Side-chain swaps in a minibinder for a Streptomyces WXG100 protein

The target is a WXG100 family type VII secretion target from Streptomyces.

Target sequence: MAGDGMKGADTSQLRTLSKTFGHQHTNLHELITALNNATKTSPSYWKGPRADRFRDDWEELRPTLSKFVDSLERARKETNSAAEANDQING

Starting binder sequence: MEEEEELTEEEREAFEKLAMILFELGREGKEFYKKLEEEGRKPSKEDIAQFLSLLPEIKDVPTKKLSKEEIEEMAEEGLDFLKYFAKYLKEL

Folding the sequences together gives this model.
């Protein structure tokens, strides 16, 4: 939103946004966990230089995805705290 | 002939599921990115959240019988998308 005339989000909007971040945190965390488990078990059936490269690339990538998962949880908490602060001001 | 039959049915299904998830993620992700490039803009947090809402459906994608080479190509394509997606995440 342009300027600070209306900050935009009211308490209801902040709660909805917080729930959205929570759902996406869970979705991405579950996907990364599933991919990590599948990748870690893959040496028993997927061998060779392509497989080794894939597993190496996954391990290199995984920390960046995990950081984003953490940022979604932080966003959930921040929007929830903002909603609680708005309730105190408005109530 | 090479040892193509070391996979149990359960191992093959796991491999196929991994590849299908990655392939569908990559396909949906390329469409997501292509739209943003055509609009000349970077993804917003809302755009990313909308894309991530597709993940439960992607995890339910049915497996299908593919050769080992097809499975490898699909898994690699999906991982390439994730690498590209991670570059966007660093800019947020």
């Amino acid at each position: 939103m342009a300027g600070d005339g209306m900050k935009g989000a009211d308490t209801s909007q902040l709660r909805t946004l917080s729930k959205t971040f929570g759902h996406q945190h869970t979705n991405l965390h579950e996907l990364i966990t599933a991919l990590n488990n599948a990748t870690k078990t893959s040496p028993s059936y997927w061998k060779g230089p392509r497989a080794d490269r894939f597993r190496d690339d996954w391990e290199e990538l995984r920390p960046t995805l995990s950081k984003f998962v953490d940022s979604l949880e932080r966003a959930r908490k921040e929007t929830n705290s903002a909603a609680e602060a708005n309730d105190q001001i408005n109530g | 002939m090479e040892e193509e039959e070391e996979l149990t049915e359960e191992e093959r299904e796991a491999f196929e599921k991994l590849a299908m998830i990655l392939f569908e993620l990559g396909r949906e992700g390329k469409e997501f990115y292509k739209k943003l490039e055509e609009e000349g803009r970077k993804p917003s947090k809302e755009d990313i959240a909308q894309f991530l809402s597709l993940l439960p459906e992607i995890k339910d994608v049915p497996t299908k019988k593919l050769s080992k080479e097809e499975i490898e190509e699909m898994a690699e394509e999906g991982l390439d998308f994730l690498k590209y997606f991670a570059k966007y995440l660093k800019e947020l």

All structures and binding outcomes here are computed predictions, and none comes from an assay.

The first variant is L22M, in the binder's first helix, where leucine rests against target L35 and F54. Should L22M be adopted, the model expects the target to be held much more tightly. Methionine keeps the same partners, and binder I21 now reaches target L35 too. The longer, more flexible chain probably settles better into this hydrophobic patch. This variant becomes the current lead.

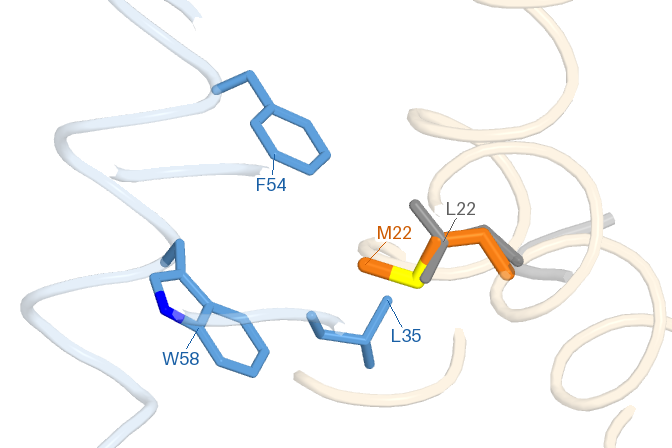
L22M beside target L35, F54 and W58, with the old side chain gray, the new one orange and target residues blue. Each close-up shows one of several predicted models, with close polar atoms joined by dashes; the description keeps to bonds found in a majority of the models.

Next come A49V in the second helix and E72Y, E73A and L79Q in the third. Binder A49 grazes target Q24, and E73 grazes target R50. Binder E72 hydrogen-bonds to target W46 and forms a salt bridge with R50, while L79 lies against target F54, D57 and W58. Set against the current lead, this variant is a far weaker predicted binder. The model cannot place it with confidence, so there are no new contacts to read. Removing the acid at 72 or putting a polar amide among aromatic rings could be responsible. The swaps are dropped.

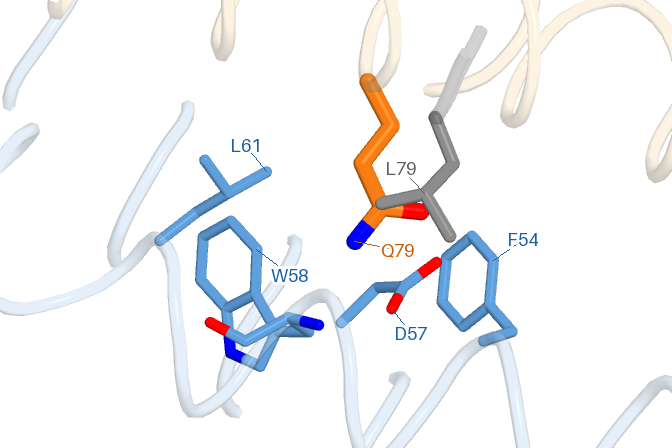
L79Q with target F54, D57, W58 and L61.

Another variant combines M22L, E24K, E28Y and K45I. Binder M22 touches target L35 and F54, while the other three have no lasting contact. Predicted affinity following these swaps turns out much lower. Binder I45 finds target F68 and L72, and L22 keeps methionine's partners, so the contacts do not explain the fall. Undoing L22M likely contributes, given its effect alone. The current lead stays.

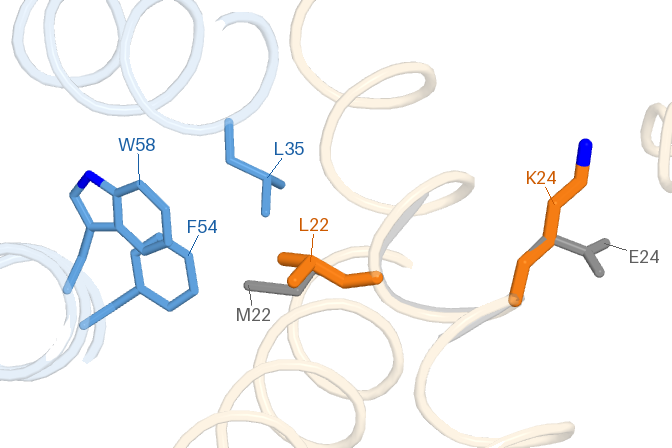
M22L and E24K, with target L35, F54 and W58.

E73R and L79K both sit in the third helix, where binder E73 skims target R50 and L79 meets target F54, D57 and W58. The pair appears strongly detrimental to predicted binding. Binder R73 makes no stable contact, and K79 gains a salt bridge to target D57 but leaves W58. The bridge from binder E76 to target R50 also goes. A charge at 79 may be poor compensation for lost hydrophobic contact, and R73 may repel target R50. Neither is kept.

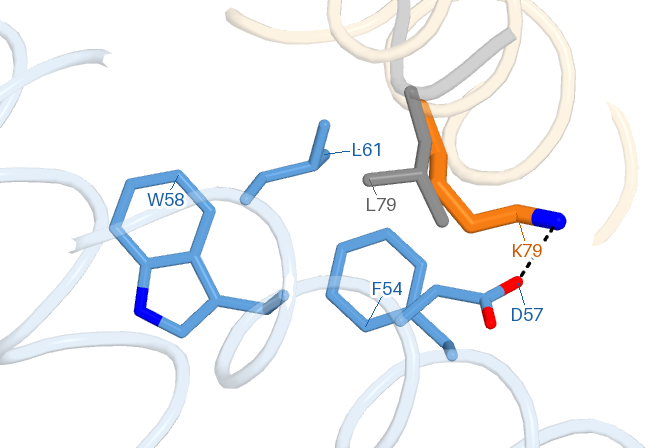
L79K with target F54, D57, W58 and L61.

In the second helix, L52H comes with E57L. Binder L52 leans on target Q24 and L28, and E57 has no regular partner. My read of the prediction: probably a large loss in affinity. Binder H52 keeps both neighbors and adds a hydrogen bond to Q24, while L57 remains unengaged. A polar ring may suit target L28 poorly, or the leucine at 57 may be costly to expose. Both are set aside.

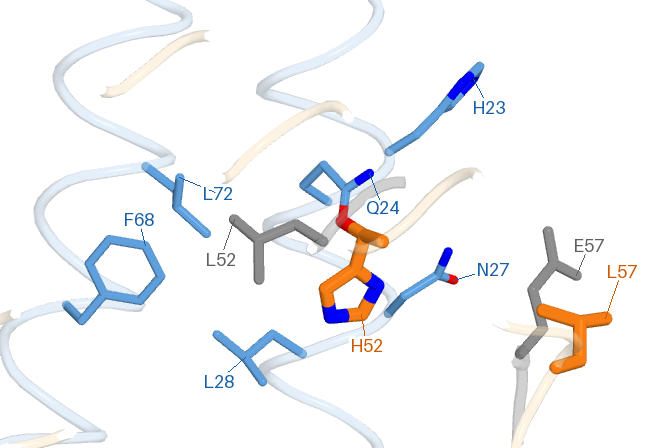
L52H and E57L, with target H23, Q24, N27, L28, F68 and L72.

E72W and A75V change the third helix, where binder E72 bonds to target W46 and R50 and A75 touches target F54. The computed binding call is a large loss. Binder W72 still lies against W46 and R50 but has neither the hydrogen bond nor the salt bridge. Binder V75 adds contact with target W46, while E11 loses target Y45 and I21 loses target L35. The added bulk may displace the first helix, besides costing polar bonds. The current lead is unchanged.

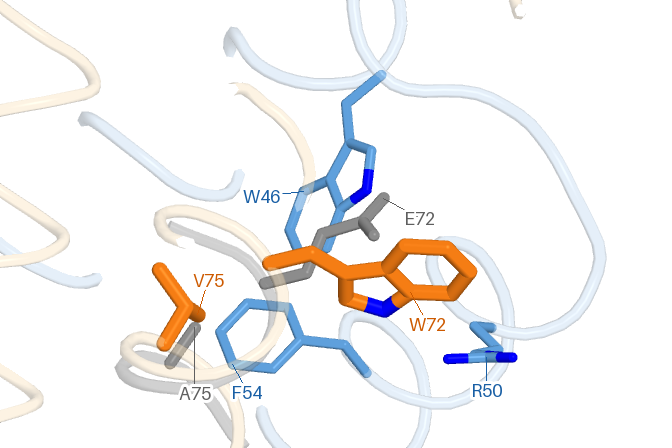
E72W and A75V, with target W46, R50 and F54.

The next variant carries E11Q, S53K, E72D and L79M. Binder E11, in the first helix, touches target Y45, and S53, in the second, has no steady partner. Binder E72 bonds to target W46 and R50, and L79 covers target F54, D57 and W58. Should these swaps be adopted, the target is expected to be held more tightly.

Binder Q11 and M79 keep the old partners, and K53 brushes target N27. Binder D72 retains the hydrogen bond to W46 and still touches R50, though without the salt bridge. Nearby, binder A75 reaches target W46, and K68 hydrogen-bonds to the backbone of target K47. The shorter acid and flexible methionine may let the third helix sit more snugly, but neither is tested alone. All four swaps enter the current lead.

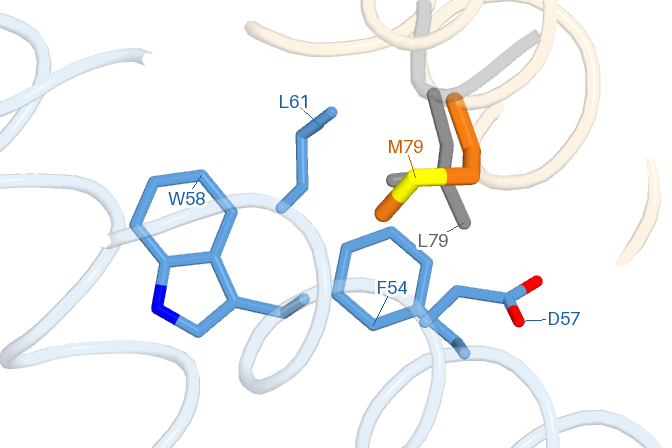
L79M with target F54, D57, W58 and L61.

Q11E restores the original glutamate where binder Q11 touches target Y45. Set against the current lead, this variant is a roughly equivalent predicted binder. The Y45 contact persists, apparently indifferent to acid or amide, so the previous gain probably came from the other swaps. Q11 stays.

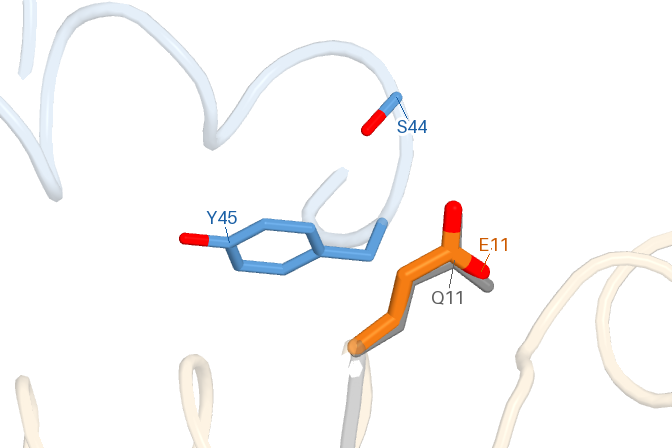
Q11E with target S44 and Y45.

F15R and Q50N follow. Binder F15, in the first helix, lies against target Y45 and W46, while Q50, in the second, makes no sustained contact. Computed affinity following these swaps turns out higher. Binder R15 keeps both aromatic partners and adds a hydrogen bond to the backbone of Y45, and binder I71 now reaches W46. Arginine can lie along a ring while donating hydrogen bonds from its tip. That makes it the likelier contributor, since N50 stays unengaged, though the two are not separated. Both join the current lead.

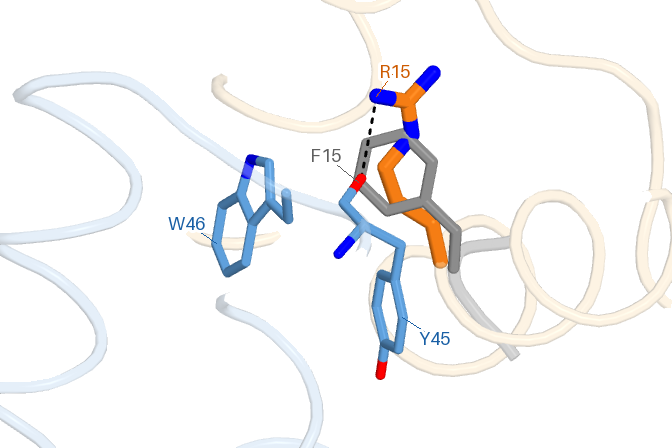
F15R with target Y45 and W46.

L18Y, M22D, L52M and F85M span all three helices. Binder L18 touches target A38, W46 and F54, and M22 touches target L35 and F54. Binder L52 meets target Q24 and L28, with a backbone hydrogen bond to N27, while F85 grazes target L65. The set appears highly detrimental to modelled binding. Binder Y18 adds target L35 and a hydrogen bond to T39, but D22 loses L35 and M52 loses the N27 bond. Binder M85 still only grazes L65. Burying an acid at 22 is a plausible cause, though not an isolated one. None is kept.

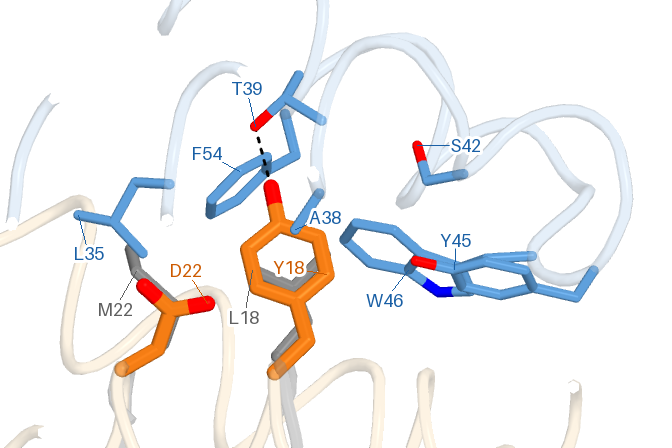
L18Y and M22D, with target L35, A38, T39, S42, Y45, W46 and F54.

Q11E now comes with S44T. Binder Q11 touches target Y45, and binder S44 sits in a loop with no consistent contact. My read of the model: probably no real difference in affinity. Binder E11 keeps Y45 and T44 finds no partner, as might be expected of such mild changes. The current lead stands.

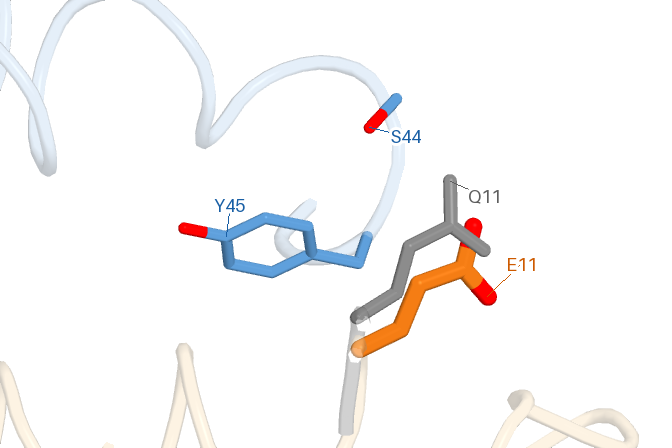
Q11E beside the target's S44 and Y45.

Another variant joins M22Y, E73R, E76Q and M79H. Binder M22 meets target L35 and F54, and M79 meets target F54, D57 and W58. Binder E73 skims target R50, while E76 forms a salt bridge with it. The predicted binding call is a large loss. Binder Y22 adds target W58 and a hydrogen bond to T39, and H79 adds target L61. The salt bridge goes, R73 is unengaged, and binder L18 and K83 lose contact with target F54 and D57, respectively. Rigid rings replacing both methionines may crowd their neighbors. The swaps are dropped.

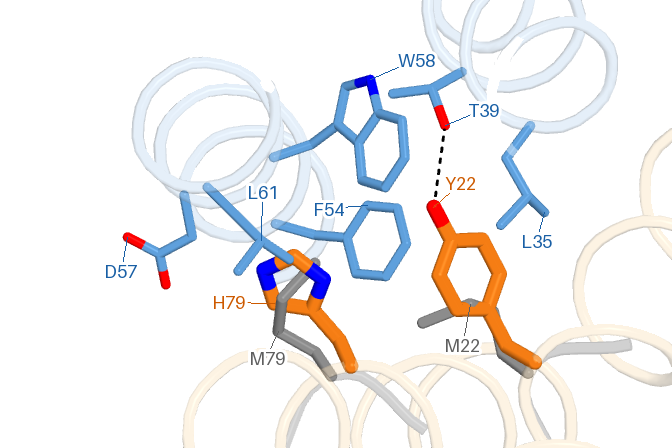
M79H and M22Y, with target L35, T39, F54, D57, W58 and L61.

E76K reverses the charge of the third-helix residue that bridges to target R50. Should it be adopted, the target is predicted to be held about equally tightly. Binder K76 only brushes R50, so the bridge seems dispensable, perhaps because water competes for it. Its loss alone is thus unlikely to explain the earlier declines. E76 stays.

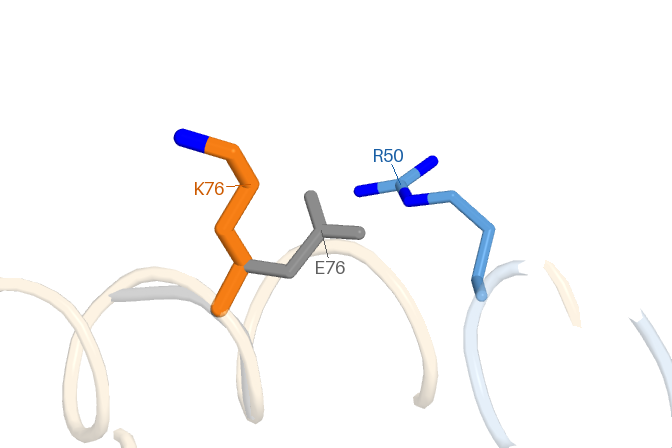
E76K with target R50.

A14D alters a first-helix alanine that touches target Y45. This variant is computed to bind about as well as the current lead. Aspartate keeps the contact, suggesting a spot open enough for its charge to remain in water. A14 is retained.

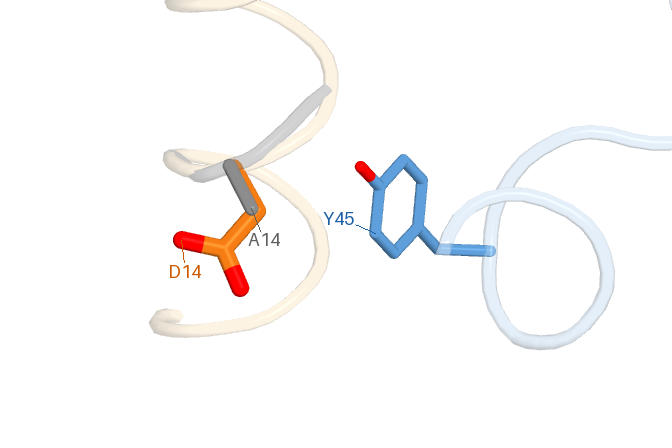
A14D with target Y45.

K68W replaces a third-helix lysine that lies along target W46 and hydrogen-bonds to the backbone of target K47. Predicted affinity turns out essentially unchanged. Tryptophan keeps the W46 contact without the hydrogen bond, and binder L25 loses target L31. Either that bond matters little or ring contact makes up for it. K68 remains.

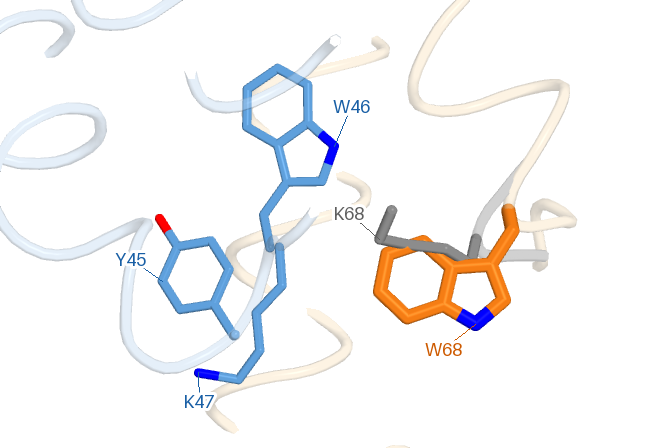
K68W with target Y45, W46 and K47.

A14F, I48Y, K53T and M79F come together. Binder A14 touches target Y45, I48 touches target F68, K53 grazes target N27, and M79 covers target F54, D57 and W58. The combination appears severely detrimental to predicted binding. No reliable placement emerges, so the cause is uncertain, though the new aromatic rings may overfill the interface. The swaps are discarded.

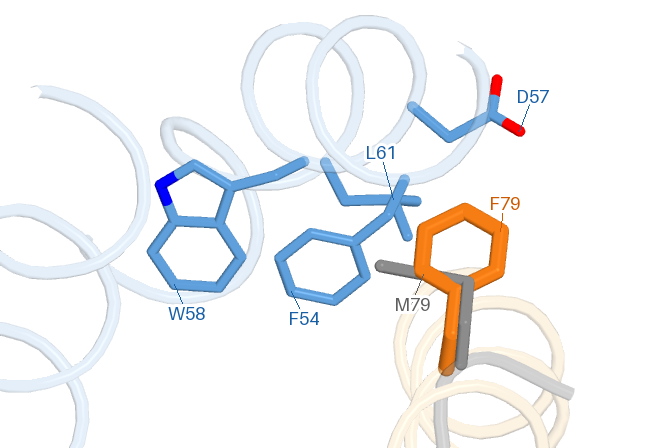
M79F with target F54, D57, W58 and L61.

The best design overall carries E11Q, F15R, L22M, Q50N, S53K, E72D and L79M. It is predicted to bind far better than the start, with a confidently modelled interface.

Final binder sequence: MEEEEELTEEQREAREKLAMIMFELGREGKEFYKKLEEEGRKPSKEDIANFLKLLPEIKDVPTKKLSKEEIDEMAEEGMDFLKYFAKYLKEL

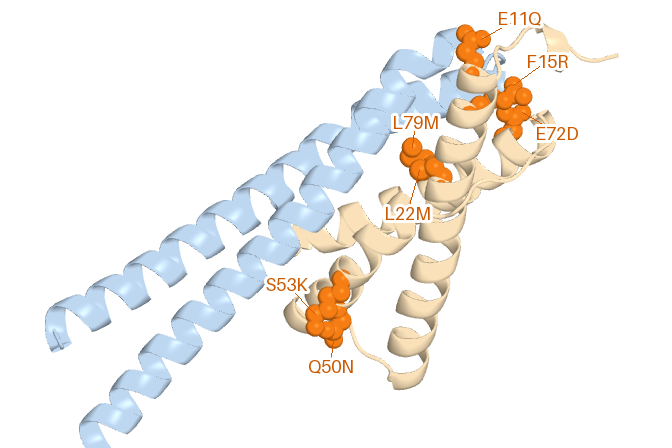
The whole final complex, with the target pale blue, the binder pale orange and side chains that differ from the start as orange spheres.

The predictions favor flexible hydrophobic side chains against target L35, F54 and W58. Methionine at binder 22 has the clearest support, and methionine at 79 belongs to an improved combination. Every variant with a charged, polar or aromatic replacement at either position fares much worse, although always with other swaps present. Binder L18, I48, L52, L55 and L89 extend the hydrophobic surface across target A38, L28, L31 and F68.

Around target Y45 and W46, the predictions favor side chains that fit closely and hydrogen-bond: arginine at binder 15 and a short acid at 72, with a small alanine at 75. Variants with an aromatic ring at 72 fare poorly. Binder 11, 14, 68 and 76 tolerate the swaps tried, including changes of charge. The predictions argue against adding bulk or charge in the hydrophobic center for the sake of a new hydrogen bond or salt bridge, since several variants gain such bonds and still have much lower computed affinity.